# Fitting a helical minibinder to a HEPN domain

How does a small protein hold on to a surface that is both greasy and charged? Our site has aromatic side chains, which favor burial, close to lysines and arginines, which need water or an opposite charge. A binder has to accommodate both.

The target is a MAE-28990/MAE-18760-like HEPN domain-containing protein from Enterobacterales: MAQNDTSLIVPPPSSPRREDELYLSDPDAYIFKVKTWHQSNFDSVAKALDEARKQLSNVIAKTEDTTLELTFTRLYSMLMGIWIESRIHVLLYENGAFTEPERAIVYNNNSLEDKWKAALTIAVKKSVQLPLHMDLTEDNCDFSIYNIYIKISDWISEYFSKTITYRNKIAHGQWIHPFTSTRDDWQSSTYFKISADITEDFLIRYENLLSINERKKLLSAICTAINNLAVQRRRDYKAQEFNEHYRIISSHIRNLRDLDYRDYKNNARASFLAQQNRN

We start from this 69-residue minibinder: MKEFDPELFAASMIEYANLLHFHSILKDNDSEDGEELRPKLYKGFEKFFRRFRRDFLGDESDDVDLDFL

In silico complex, binder last:
Amino acid sequence: MAQNDTSLIVPPPSSPRREDELYLSDPDAYIFKVKTWHQSNFDSVAKALDEARKQLSNVIAKTEDTTLELTFTRLYSMLMGIWIESRIHVLLYENGAFTEPERAIVYNNNSLEDKWKAALTIAVKKSVQLPLHMDLTEDNCDFSIYNIYIKISDWISEYFSKTITYRNKIAHGQWIHPFTSTRDDWQSSTYFKISADITEDFLIRYENLLSINERKKLLSAICTAINNLAVQRRRDYKAQEFNEHYRIISSHIRNLRDLDYRDYKNNARASFLAQQNRN
Amino acid sequence: MKEFDPELFAASMIEYANLLHFHSILKDNDSEDGEELRPKLYKGFEKFFRRFRRDFLGDESDDVDLDFL
Repeated sequence: MAQNDTSLIVPPPSSPRREDELYLSDPDAYIFKVKTWHQSNFDSVAKALDEARKQLSNVIAKTEDTTLELTFTRLYSMLMGIWIESRIHVLLYENGAFTEPERAIVYNNNSLEDKWKAALTIAVKKSVQLPLHMDLTEDNCDFSIYNIYIKISDWISEYFSKTITYRNKIAHGQWIHPFTSTRDDWQSSTYFKISADITEDFLIRYENLLSINERKKLLSAICTAINNLAVQRRRDYKAQEFNEHYRIISSHIRNLRDLDYRDYKNNARASFLAQQNRN
Repeated sequence: MKEFDPELFAASMIEYANLLHFHSILKDNDSEDGEELRPKLYKGFEKFFRRFRRDFLGDESDDVDLDFL
């Protein structure tokens, strides 16, 4: 007599999510819809960012109201932080660039900064045909590719970490005195850490109309480089292409370091006043 | 004596061209980032020339003259 052991295995009490069923029936159609929705969301954010730029530019030219300038700078900076987040979703869904497993690696990072760095790392690994589980080193990729990769990765941290943090402070209403972030449970008022690293001087020196405009160009150039590297091509011309991306990206870095916001504001006010005198 | 490998030679010439291209970009760049990367690039040239000599000319010495850069 045979005894069948189908101790089985009680199925989990939950049923599959509807999204899981739709995905399994036609993964490419689901991915295409997600891509389309990310693009629509990005287009709306990009339009809002451009309108916020225009309003801040008008405030600078047409008034000497520092309080109003700071208010619109906060709004423009917050929208820039939102733009940075919306932009990576579009990047990750570009045709022929990233696969579902590659997206999973990026999205498993907790921070937006680390998501951008992971997208760069994956794109570089693909361009030199290095397996994703292996680390990039000076020995397993072209010397110039490796060193440019390290430099761009460091620039992502240097030029976007603070904008992303500041977006969160503005969104939480911490406009004047942003508190340092914590993961602690609330036990006392020390939950609100009063040794904040961000001040109002940050808005004038780091987050202003010109610096945000140039950082948008910088991220766009980095995004173009990531996309071009992620699309698989013949290895033998990738280093020259990446050298050229470095030249473009580093030119935006130099522009950022050479900005003169006070001079810009003075010229904008002079131009506005000259136009009024013609009336 | 190893048989001449045309594919390896072509890959070596592409690598050399890429190093020269990066050198030309850094030569025009007098920023802190350029000064940081330039010594690393010269090490890259040294490693390339040692490997090239070993692969195609018979491994001779560690002497590398970079004055032409």

All the structures and binding changes here are computed predictions, and none is measured. Each mutant is built on the best design so far, the current lead, and compared with it.

## The polar contacts and the loop

We begin with E36->K, on the binder's second helix, where the glutamate forms a salt bridge with target K151. This replacement is expected to reduce affinity, so we keep the starting design. The mutant has no reliable pose to inspect, but exchanging an attraction for two neighboring positive charges is a plausible cause.

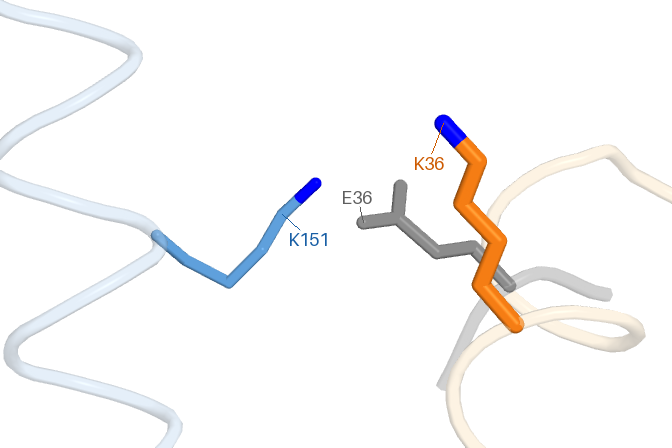
E36->K beside target K151, with the old side chain in gray, the new one in orange and target residues in blue. Throughout, dashed lines are the polar contacts of just the one model drawn; only those that persist from model to model count as bonds in the text.

Now take N29->P, in the binder's loop, where the asparagine only grazes target Y246 and R254. Predicted affinity stays about the same, and the lead stands. The model cannot place this mutant with confidence, so we can only suppose that the asparagine contributes little.

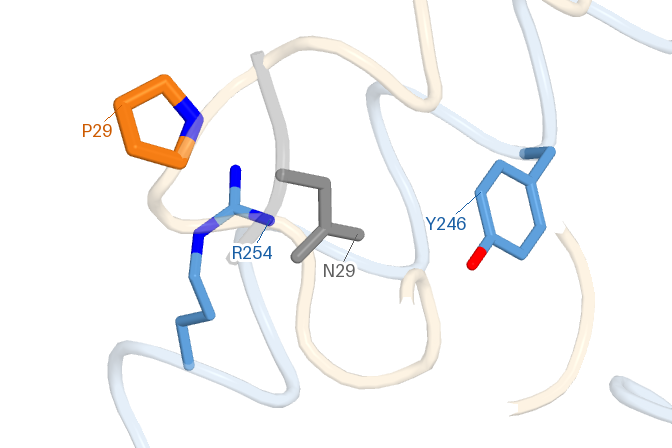
N29->P, laid onto the earlier design's pose, near target Y246 and R254.

On the first helix we try H21->R. The histidine rests against target Q240 and N243 and hydrogen-bonds to the latter. Here we expect reduced affinity, and the histidine stays. No dependable pose emerges, though a long, flexible arginine may be unable to reproduce the compact ring's fit.

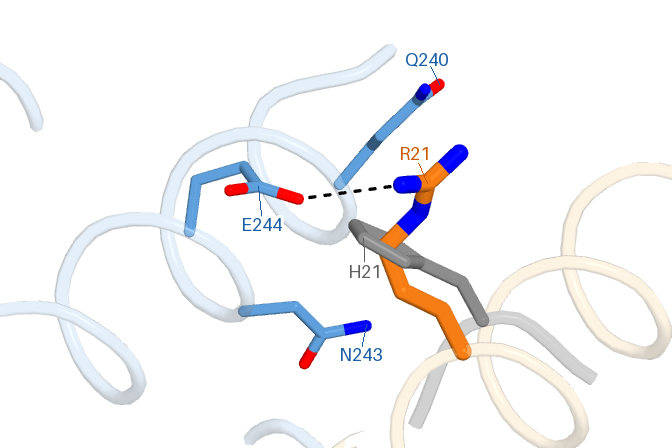
H21->R with target Q240, N243 and E244.

Back in the loop, N29->D changes the same asparagine that brushes target Y246 and R254. It is expected to enhance affinity greatly, and it becomes the current lead. The aspartate forms a salt bridge with R254. Notice that the shape is nearly unchanged, so the likely benefit is the negative charge beside a basic patch.

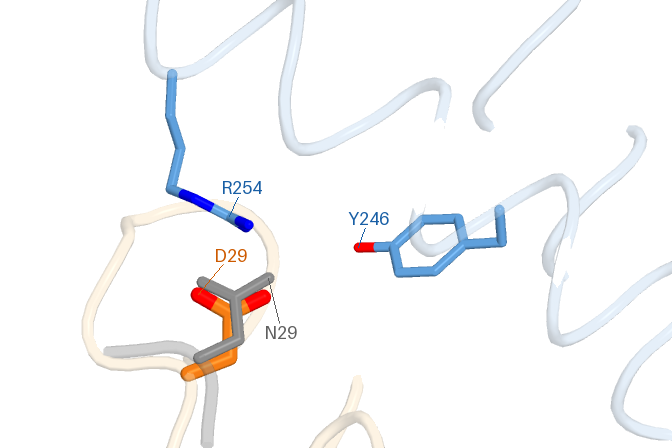
N29->D with target Y246 and R254.

Next comes a pair, A17->S/D33->E. Binder A17, on the first helix, hardly reaches target Q240. Binder D33, on the second, lies against target K151 and W155 and forms salt bridges with K151 and R257. Together the replacements are expected to enhance affinity, and both go forward.

Binder S17 and its neighbor N18 now hydrogen-bond to target Q240. Binder E33 keeps W155 and R257 but loses the bridge to K151, while binder L26 and L37 leave target Y246. The new hydrogen bonds may outweigh those losses, but we cannot credit either replacement alone.

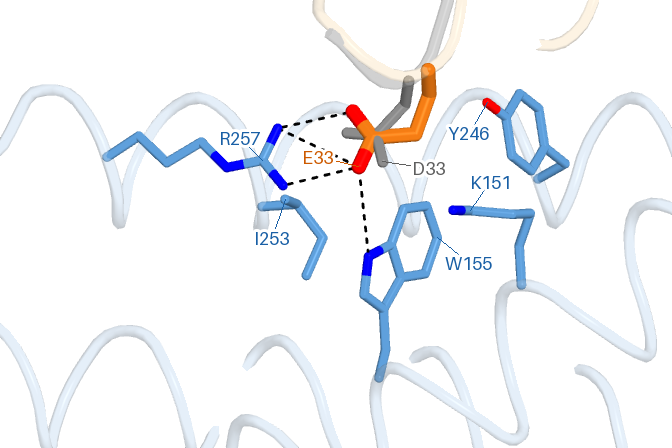
D33->E among target K151, W155, Y246, I253 and R257.

## The aromatic patch

Consider G44->A, on the binder's second helix, where the glycine makes only glancing contact with target F143. The model predicts enhanced affinity, and this is our new lead. The alanine packs against the F143 ring. Its methyl group probably fills a small gap, and alanine also favors a helix more than glycine does.

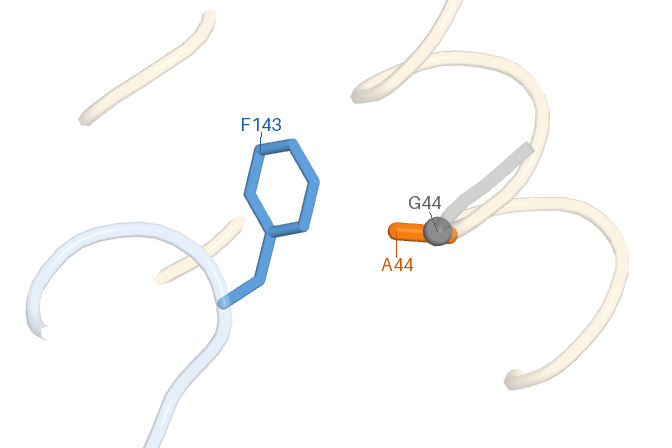
G44->A next to target F143.

In F22->L/L37->M we change both helices. Binder F22 nestles among target F143, S144, I148, N243 and Y246, while binder L37 touches target N147. Expected affinity falls sharply, and we keep neither replacement.

Binder L22 no longer reaches I148 or Y246. Binder M37 adds contacts with target K151 and Y246, and binder L26 returns to Y246, yet the total is still a loss. Perhaps these contacts cannot substitute for a ring filling the pocket, although the methionine may share the blame.

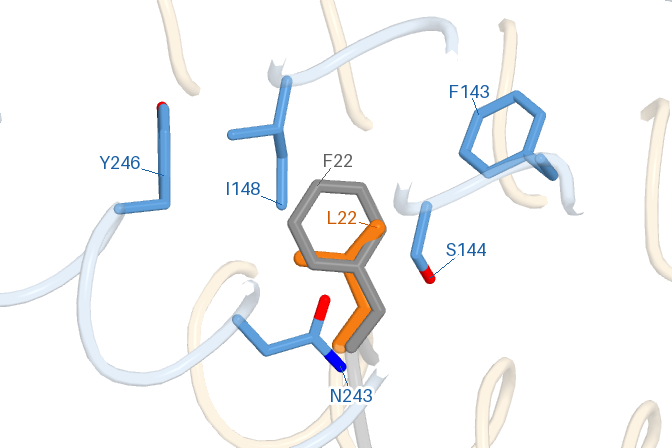
F22->L among target F143, S144, I148, N243 and Y246.

What about I25->D? This isoleucine, on the binder's first helix, lies against target N243, Y246 and R247. The replacement is expected to reduce affinity severely and is set aside. Without a trustworthy pose, we can only infer that losing nonpolar packing and partly burying a charge costs more than the nearby arginine repays.

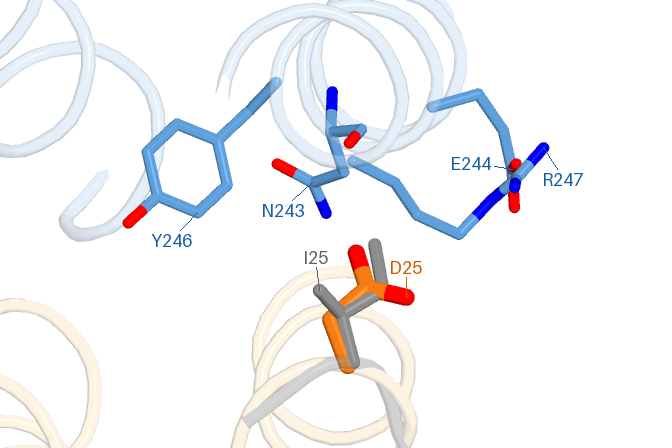
I25->D, laid onto the earlier design's pose, with target N243, E244, Y246 and R247.

Then we have F22->Y/K40->Q. Binder F22 occupies the pocket between target F143 and Y246, and binder K40, on the second helix, leans on F143. A large drop in affinity is predicted, so the lead is unchanged. The mutant's placement is uncertain. The added hydroxyl may crowd the pocket, but the loss of the lysine could matter too.

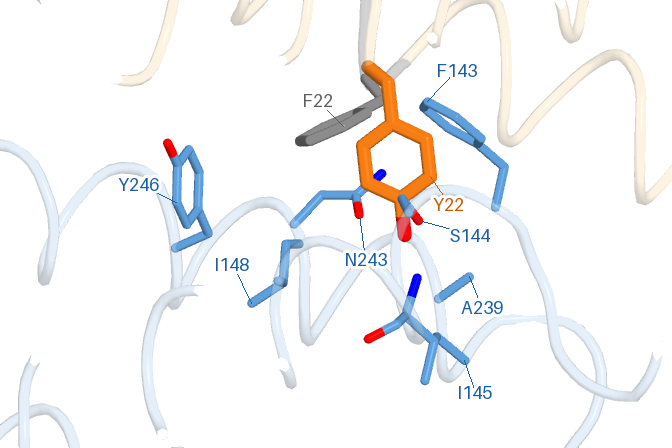
F22->Y, laid onto the earlier design's pose, among target F143, S144, I145, I148, A239, N243 and Y246.

## The second helix and its neighbors

With E33->D/E46->K we restore one original residue and reverse a charge elsewhere on that helix. In the current lead, binder E33 touches target K151 and W155 and pairs with R257, while binder E46 has no lasting target contact. We expect essentially no change in affinity, and the lead remains.

Binder D33 bridges both K151 and R257, binder E32 gains contact with R257, and binder K46 stays clear of the target. Either acid seems acceptable at position 33. That hints that the serine mattered in the earlier pair, though the accompanying lysine clouds the comparison.

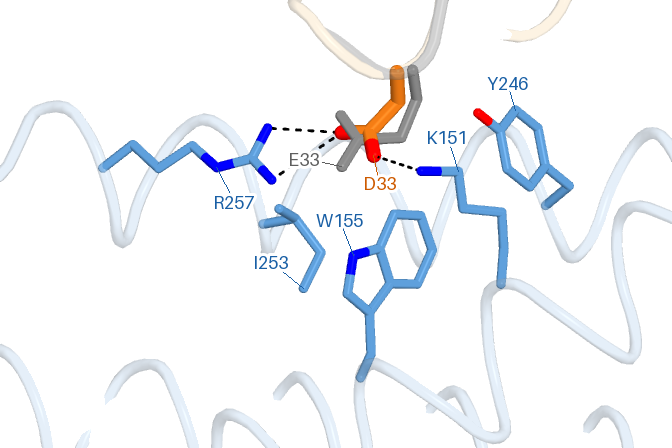
E33->D among target K151, W155, Y246, I253 and R257.

Our next pair is F22->Y/K47->R. Binder F22 sits in its pocket beside target I148 and Y246, and binder K47, on the second helix, now just skims target D139. This combination is expected to reduce affinity greatly, and we discard it. Again there is no convincing pose. Tyrosine has now appeared with two different partners, which makes it the likely culprit without isolating it.

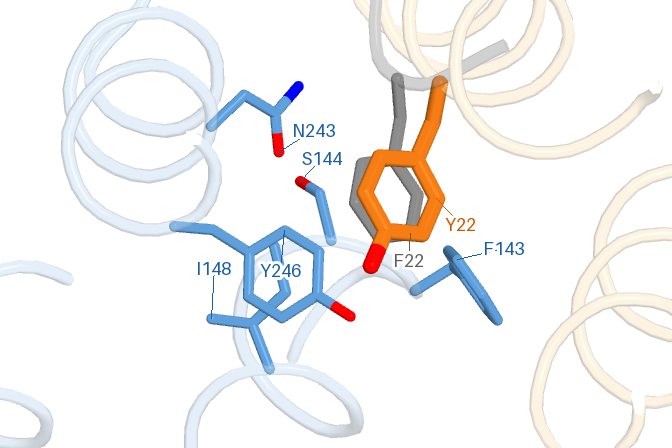
F22->Y with target F143, S144, I148, N243 and Y246.

E33->I puts a hydrocarbon where the binder's glutamate meets target K151, W155 and R257. Predicted affinity is much lower, so the glutamate stays. The isoleucine packs against target W155 and Y246, but the salt bridge to R257 is gone. Since both acids serve here, charge seems to count for more than extra nonpolar contact.

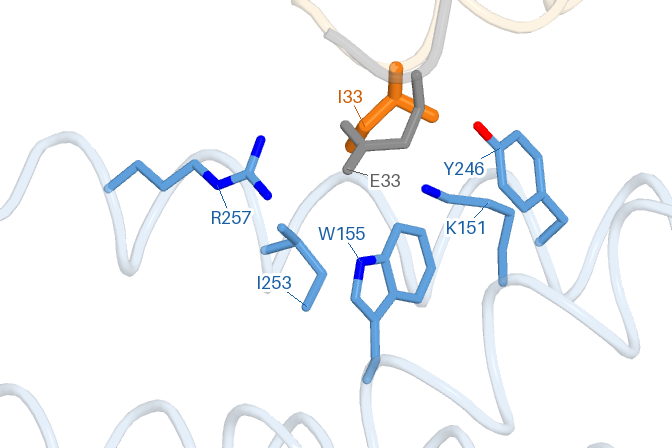
E33->I among target K151, W155, Y246, I253 and R257.

## The loop and the first helix

D29->E lengthens the acid in the binder's loop. In the current lead's model, the aspartate only lightly touches target Y246 and R254, so its earlier salt bridge is not a fixture. Affinity is expected to hold about level, and we retain the aspartate.

The glutamate bridges to R254 and both packs against and hydrogen-bonds to Y246. Those extra contacts do not explain a level result. Possibly what matters is having a negative charge nearby, which both acids supply.

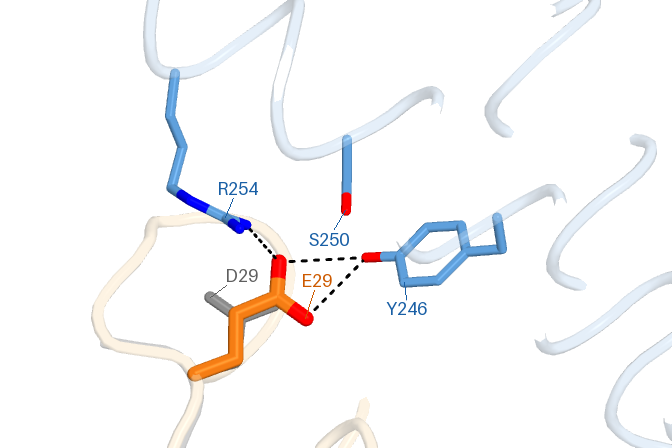
D29->E with target Y246, S250 and R254.

L19->Y/I25->L changes two residues on the binder's first helix. L19 rests on target F143, and I25 on target N243, Y246 and R247. The pair is expected to reduce affinity and is not kept.

Binder Y19 still touches F143, but binder L25 loses Y246, and binder N18 loses a hydrogen bond to target D142. Leucine's different branching may fit less well, or the bulkier tyrosine may disturb its neighbor. This mutant cannot separate the two.

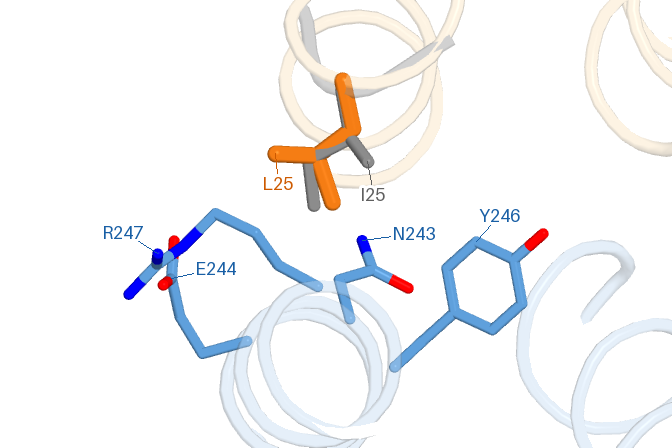
I25->L with target N243, E244, Y246 and R247.

## What this target wants

The best design overall carries A17->S/N29->D/D33->E/G44->A. It has a confidently modelled interface and is expected to bind far more tightly than the starting design.

Its sequence is: MKEFDPELFAASMIEYSNLLHFHSILKDDDSEEGEELRPKLYKAFEKFFRRFRRDFLGDESDDVDLDFL

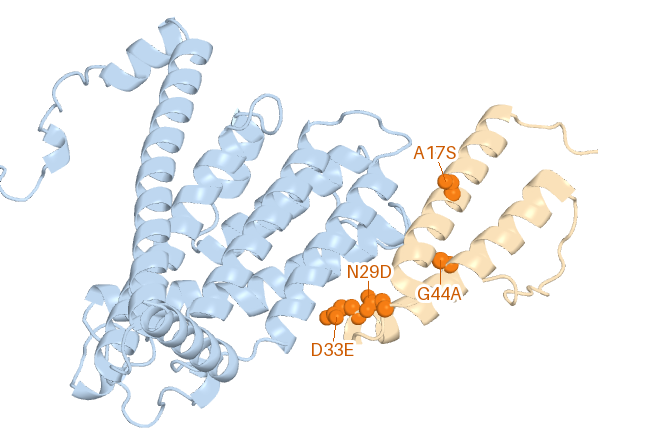
The whole final complex, with the target in pale blue, the binder in pale orange and the side chains that differ from the start as orange spheres.

The predictions favor a closely fitted nonpolar center. On the binder, that means phenylalanine at 22 and isoleucine at 25, both reaching target Y246. It also means alanine over glycine at 44, joining binder L19, K40 and L41 around target F143.

Beside that center, they favor acids facing the target's basic residues: binder position 29 near R254, 33 against R257 and 36 against K151. At 29 and 33, aspartate and glutamate appear to serve about equally. On the polar side, they favor keeping binder H21 against target N243, with binder S17 and N18 hydrogen-bonding to target Q240, although the serine is never tested alone.

The predictions argue against a positive charge at binder position 36, arginine at 21, aspartate at 25 and isoleucine in place of the acid at 33. Leucine or tyrosine at 22 and the L19->Y/I25->L pair also look unfavorable, though that evidence comes only from double replacements. Above all, they favor matching each side chain to its local chemistry, since added contacts alone need not raise predicted affinity.